The target was a phage tail protein from Noviherbaspirillum.

Target sequence: MAFKLAVANTVIVPVKFTVNNAGKEEQHNFSLDCARLMQNEITAKTKQGDGLISDFMKGVTRNWSDQRLVIDDENNPVPFSAEAFDVMLSLPGLPAVAFNSYLKECGAKEKN

Starting binder sequence: SRRARIAALLDEILEDNREEMSEGEQIDFAYVAASLLEQLKEGNKSIALFLLGGIRKMPISESDREKIEKIKRLIKQQ

In silico complex, binder last:
């Protein structure tokens, strides 16, 4: 006999991030398509303990949509790739914003 | 409060090391510290310790590393 959870194996992670581009504030709203980790999996990955949010996000993120932060030479948004996502994660503060949104969408909280 | 003491220690670490950090590193520190405090408010100790691990990898003086260990002990207390 097998049991399964009544939830999808993925989560859509909304990211709202504001950049100061040459003195102008530009707000970006996009989403990441991420693997859903269960509570024990989140605990295990955080206990592995390199402390790098970007590595955590790279491990769970599979795609993006509606992003205009990572663009090519013609100012077109690029398709998702690990290399393009590294560029997005290089923006100071963005990894933390994405991480917090991921945890919220997974519903992961530790009880004390 | 324990969370207030942790916040004060994080502020001290940032201010003590500000000149050794790039502007981007200072921004990252501030976001990670805020996330750490929010996770403590939500009761997520293991995630708070993970975030503290990220702060330990930043350019922080040897004397301020004891403050990081103090924060770790404070997170683990009941």
């Amino acid at each position: 006999m097998a049991f399964k959870l009544a939830v999808a194996n993925t989560v859509i992670v909304p990211v709202k991030f504001t950049v100061n581009n040459a003195g102008k504030e530009e707000q970006h709203n996009f989403s990441l398509d991420c693997a859903r980790l269960m509570q024990n999996e989140i605990t295990a990955k955080t206990k592995q303990g390199d402390g790098l949010i970007s590595d955590f996000m790279k491990g769970v993120t599979r795609n993006w949509s509606d992003q205009r932060l990572v663009i090519d030479d013609e100012n077109n948004p690029v398709p998702f790739s690990a290399e393009a996502f590294d560029v997005m994660l290089s923006l100071p503060g963005l990894p933390a914003v994405a991480f917090n949104s991921y945890l919220k969408e997974c519903g992961a909280k530790e009880k004390n | 409060s324990r969370r207030a003491r942790i916040a004060a220690l994080l502020d001290e670490i940032l201010e003590d090391n500000r000149e050794e950090m790039s502007e981007g590193e200072q921004i990252d520190f501030a976001y990670v510290a805020a996330s750490l405090l929010e996770q403590l408010k939500e009761g997520n100790k293991s995630i708070a310790l993970f975030l503290l691990g990220g702060i330990r990898k930043m350019p922080i003086s040897e004397s301020d590393r004891e403050k990081i260990e103090k924060i770790k002990r404070l997170i683990k207390q009941q």

All structures and binding effects described here were computed, and none was measured.

Swapped into the starting design, E42D+K57Y severely impaired predicted binding. Binder E42 had formed a salt bridge with target K109, while binder K57 had hydrogen-bonded to the backbone of target D50 and leaned on D50 and L52. Aspartate has less reach and tyrosine lacks lysine's charge, but the variant could not be placed reliably, so neither swap could be singled out.

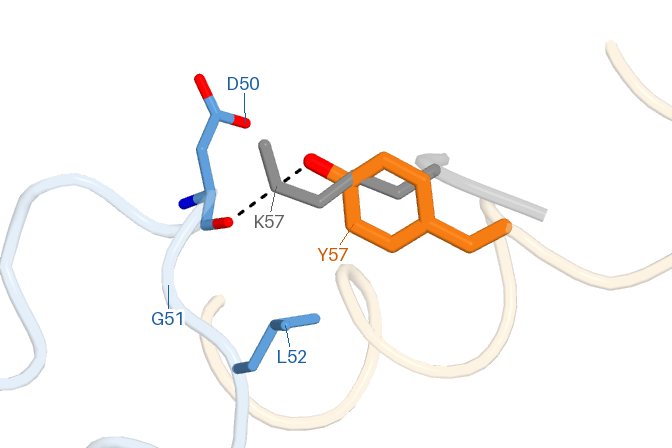
K57Y near target D50, G51 and L52, with the old side chain gray, the new one orange and target residues blue. Only one of the repeated predictions is pictured each time, with dashes for its possible hydrogen bonds; the description keeps to bonds found in a majority of the models.

Predicted binding strength for the D16E variant seemed level with the starting design. Neither acid at this first-helix position made lasting contact with the target, and the swap was dropped.

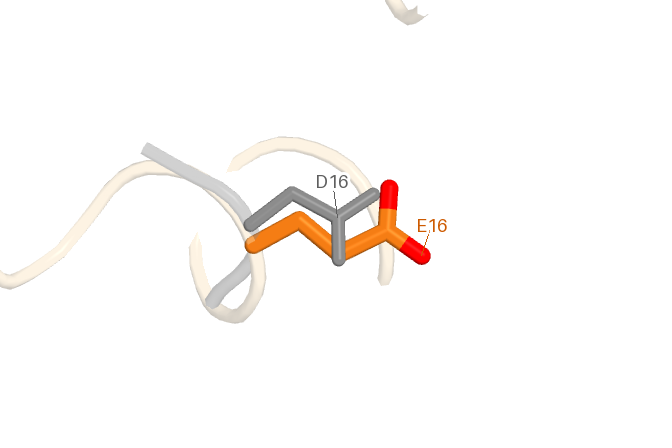
D16E, with no target residue near enough to draw.

Modeling suggested that, upon S35V, the binder gained a great deal of affinity. In its second helix, serine had hydrogen-bonded to target N100. Valine instead packed against target A96 and N100, and binder E38 picked up a hydrogen bond to N100. A small nonpolar side chain probably covered this helical surface better while a neighbor met the polar need. This variant became the incumbent.

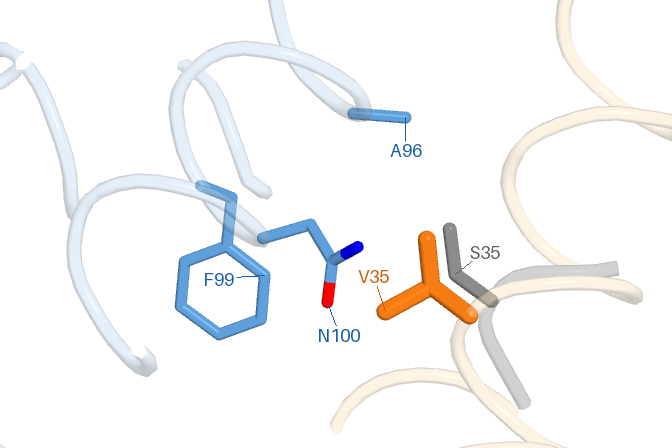
S35V beside target A96, F99 and N100.

With F50Y+L51F, the modeled complex seemed far more loosely bound. Both positions lay in the binder's third helix, where F50 had nestled among target T46, G51, L52, I53 and F99, and L51 against target I53 and F99. The larger residues may have crowded this mostly nonpolar patch, though no dependable pose emerged to show it.

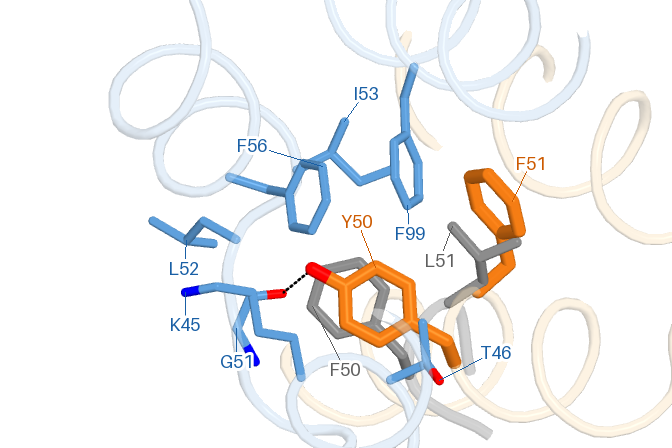
F50Y+L51F among target residues including T46, I53 and F99.

Introduced into the incumbent, I47G+K57L sharply weakened predicted binding. Binder I47 had packed against target I42, F99 and L103, and glycine kept none of this. Binder L57 touched target D50 but could not donate lysine's hydrogen bond. Stripping away a hydrophobic anchor was a plausible cause, although the swaps were not separated.

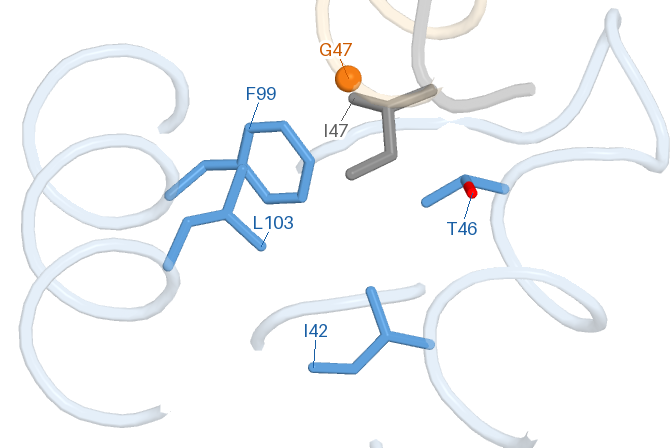
I47G facing target I42, T46, F99 and L103.

Predicted binding for the Y31A+K41A variant seemed stronger than for the incumbent. In the binder's second helix, Y31 had rested on target G93 and V97, whereas alanine only grazed G93 and A96. Binder position 41 stayed off the target throughout. The contacts did not explain the gain, though the ring was evidently dispensable. Both swaps were carried forward.

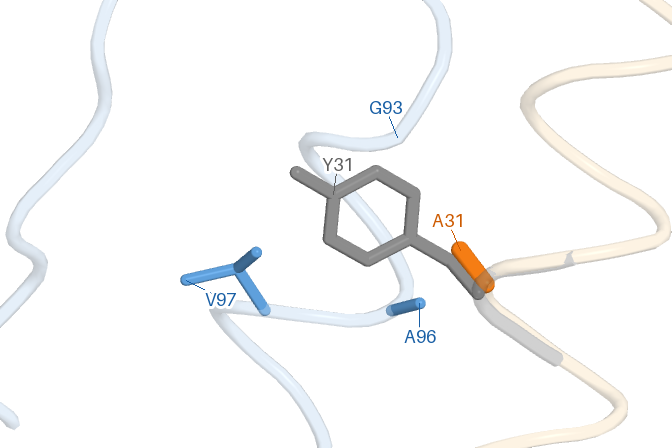
Y31A beside target G93, A96 and V97.

Modeling suggested that, upon Q39P+K57Y, the binder lost much of its affinity. Its Q39 no longer packed on target L103, and its position 57 gave up the bond to target D50. A backbone hydrogen bond between binder G54 and target G51 also vanished. Proline may have distorted the second helix, but either swap could have contributed.

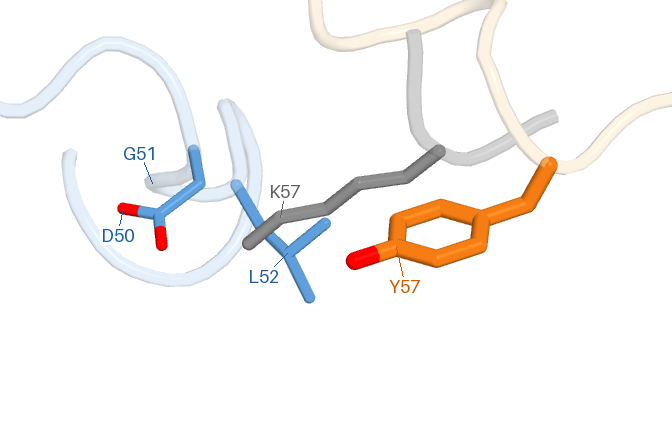
K57Y near target D50, G51 and L52.

With R2A+Q39E, the modeled complex seemed about as tightly bound as the incumbent. Binder position 2 made no steady contact, and binder E39 packed on target L103 as glutamine had, suggesting that similar shape mattered more than charge. The incumbent was kept.

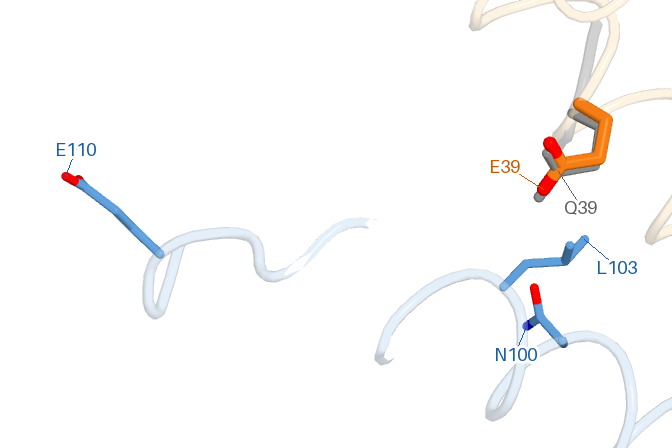
Q39E near target N100, L103 and E110.

On its own, I47L greatly impaired predicted binding. Leucine touched target T46 and L103 but lost isoleucine's contacts with target I42 and F99, and binder Q39 and F50 each lost some packing too. As the two isomers are similarly hydrophobic, the site probably depended on isoleucine's shape, which branches closer to the backbone.

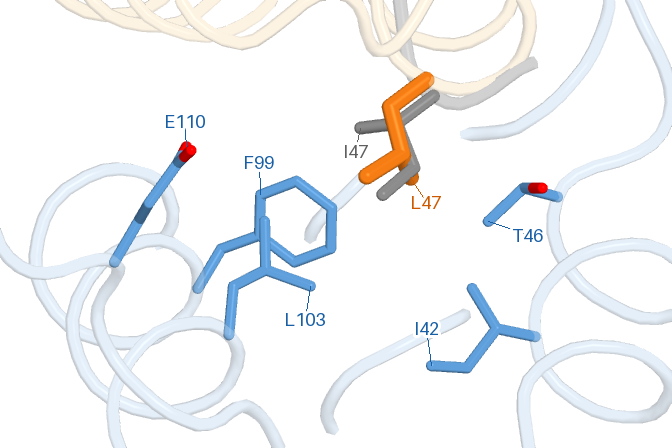
I47L among target I42, T46, F99, L103 and E110.

Predicted binding for the D28L+F50Y variant seemed far weaker than for the incumbent. Binder D28 had packed on target P92 and hydrogen-bonded to the backbone of target G93, while leucine merely brushed G93. Binder Y50 gained a hydrogen bond to the backbone of target L52 but lost packing on target G49, L52, I53 and F56. The hydroxyl may have shifted the ring out of its hydrophobic seat, though the lost D28 bond could also have mattered.

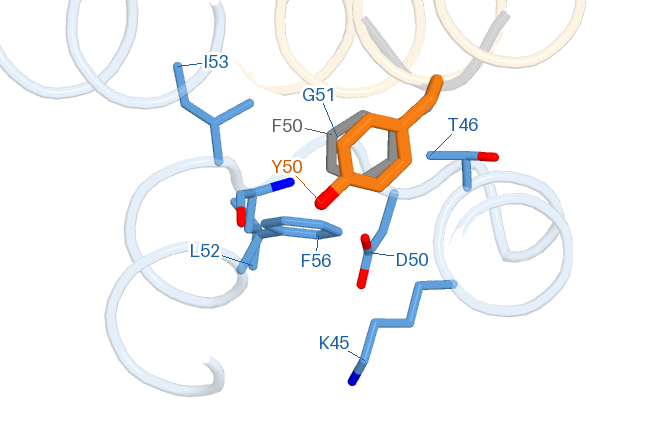
F50Y among target residues including T46, L52, I53 and F56.

Modeling suggested that, upon I47L+K57I, the binder's affinity fell steeply. Binder L47 again missed target I42 and F99, and binder I57 scarcely reached target D50 and L52, with no hydrogen bond. Since I47L had been so costly alone, this said little about position 57.

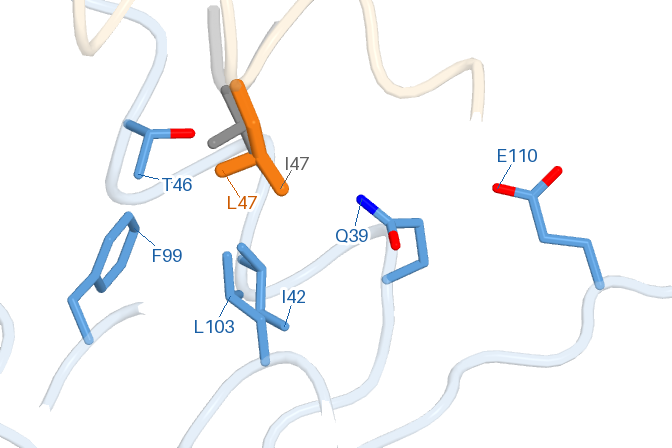
I47L near target residues including I42, F99 and L103.

With G43K+L51K, the modeled complex seemed much more loosely bound, and the variant found no reliable pose. Binder G43 had sat in the loop before the third helix without steady target contact, and may have helped the chain turn. Lysine at binder position 51 would have brought a charge against the nonpolar target I53 and F99. Either swap could have been responsible.

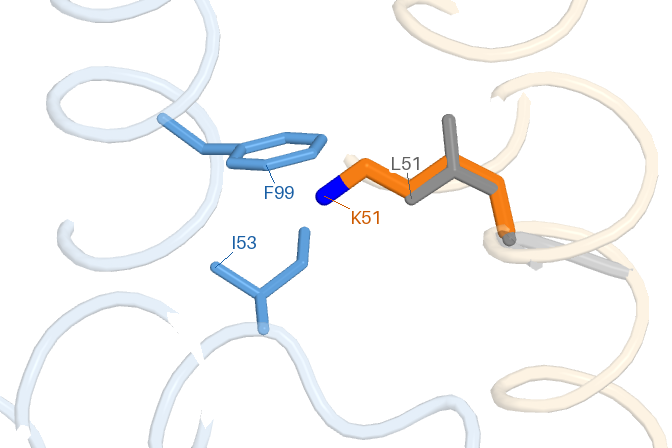
L51K near target I53 and F99, with the variant laid onto the earlier design's pose.

Swapped into the incumbent, L51T left predicted binding about the same. Threonine only skimmed target I53 and F99, while binder E42 gained a salt bridge with target K109 and binder N44 bonded to the backbone of target A108 and E110. These gains may have offset the lost packing, and a smaller, uncharged residue appeared tolerable here. The incumbent kept its leucine.

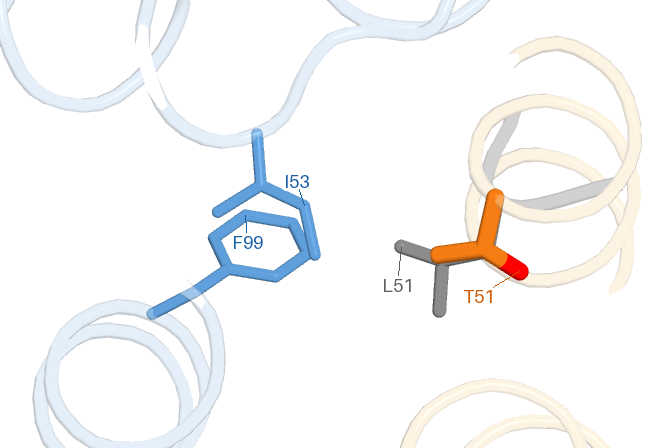
L51T beside target I53 and F99.

Predicted binding for the I27K+A34D variant seemed stronger than for the incumbent. In the binder's second helix, K27 packed on target P92 as isoleucine had, presumably through its aliphatic stem, and position 34 remained out of contact. Elsewhere, binder Q39, E42 and N44 gained hydrogen bonds to target N100, K109 and A108, respectively. The benefit may have been indirect and could not be assigned to one swap. This variant became the incumbent.

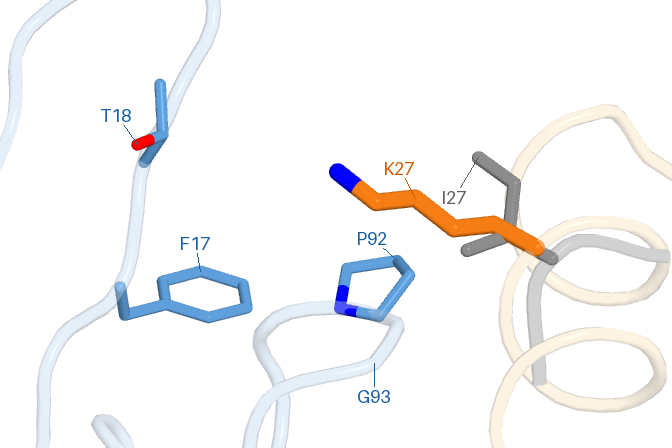
I27K near target F17, T18, P92 and G93.

Modeling suggested that, upon G24I+A31V, the binder lost a large share of its affinity. Binder I24 packed on target P92 and binder V31 on target G93, both more closely than before. However, binder K27 lost P92, and binder E42 and S46 lost hydrogen bonds to target K109 and T46. The added bulk may have nudged the binder out of position, despite new contacts from its E38 and K57.

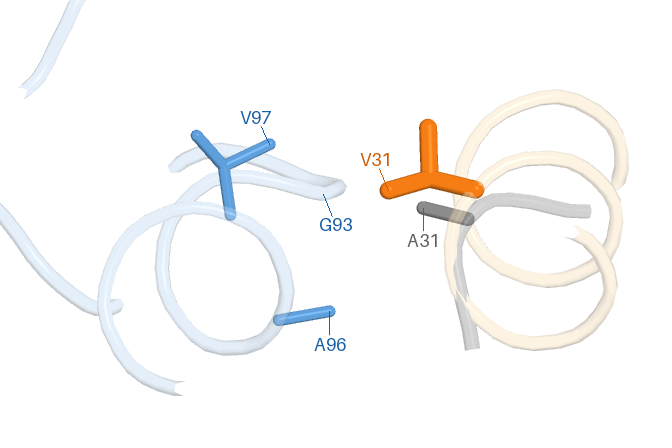
A31V beside target G93, A96 and V97.

With K27I+S46A, the modeled complex seemed more loosely bound. Binder position 27 still packed on target P92. Binder S46, at the start of the third helix, had hydrogen-bonded to target T46 and E110 and touched target K47, but alanine held none of these contacts. Binder E42 and N44 also lost their hydrogen bonds to target residues 108 to 110. The missing hydroxyl probably loosened this network, although reverting position 27 may have contributed.

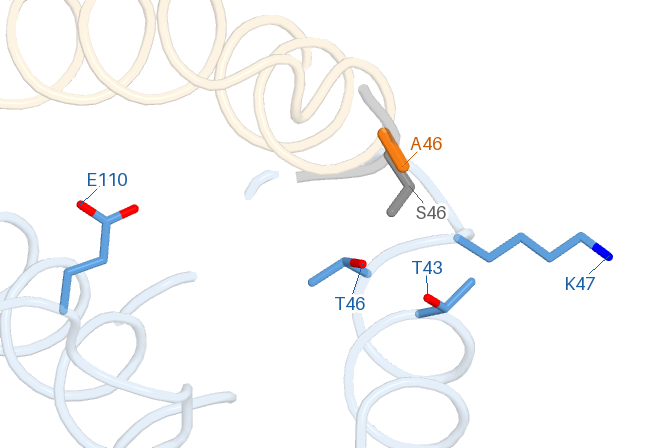
S46A near target T43, T46, K47 and E110.

The best design overall was therefore the incumbent carrying S35V+Y31A+K41A+I27K+A34D. It had a confidently modeled interface and was predicted to bind far better than the start.

Final binder sequence: SRRARIAALLDEILEDNREEMSEGEQKDFAAVADVLLEQLAEGNKSIALFLLGGIRKMPISESDREKIEKIKRLIKQQ

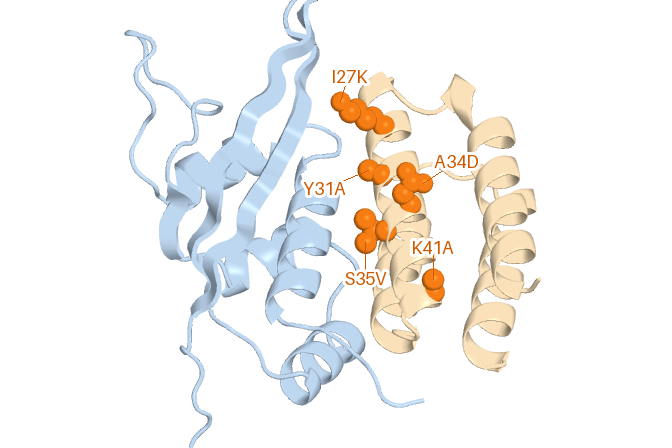
The final complex, with the target pale blue, the binder pale orange and side chains that differ from the start as orange spheres.

The predictions favored a closely fitted hydrophobic center: isoleucine at binder position 47 against target I42, F99 and L103, and phenylalanine at 50 against target T46, I53 and F99. Binder position 51 accepted leucine or threonine. Along the second helix, they favored valine at binder position 35 against target A96 and N100, with E38 and Q39 supplying hydrogen bonds to N100. Alanine at binder position 31 and lysine at 27 suited the target's P92 and G93 loop, though each arrived with a second swap.

Around this center, the predictions favored keeping the binder's polar contacts: D28 to target G93, E42 to target K109, N44 and S46 to target E110, and K57 to target D50. The clearest swap to avoid was leucine at binder position 47. On the less certain evidence of paired swaps, the predictions also disfavored glycine at 47, tyrosine at 50, phenylalanine or lysine at 51, proline at 39, lysine at 43, alanine at 46, and added bulk at 24 together with 31.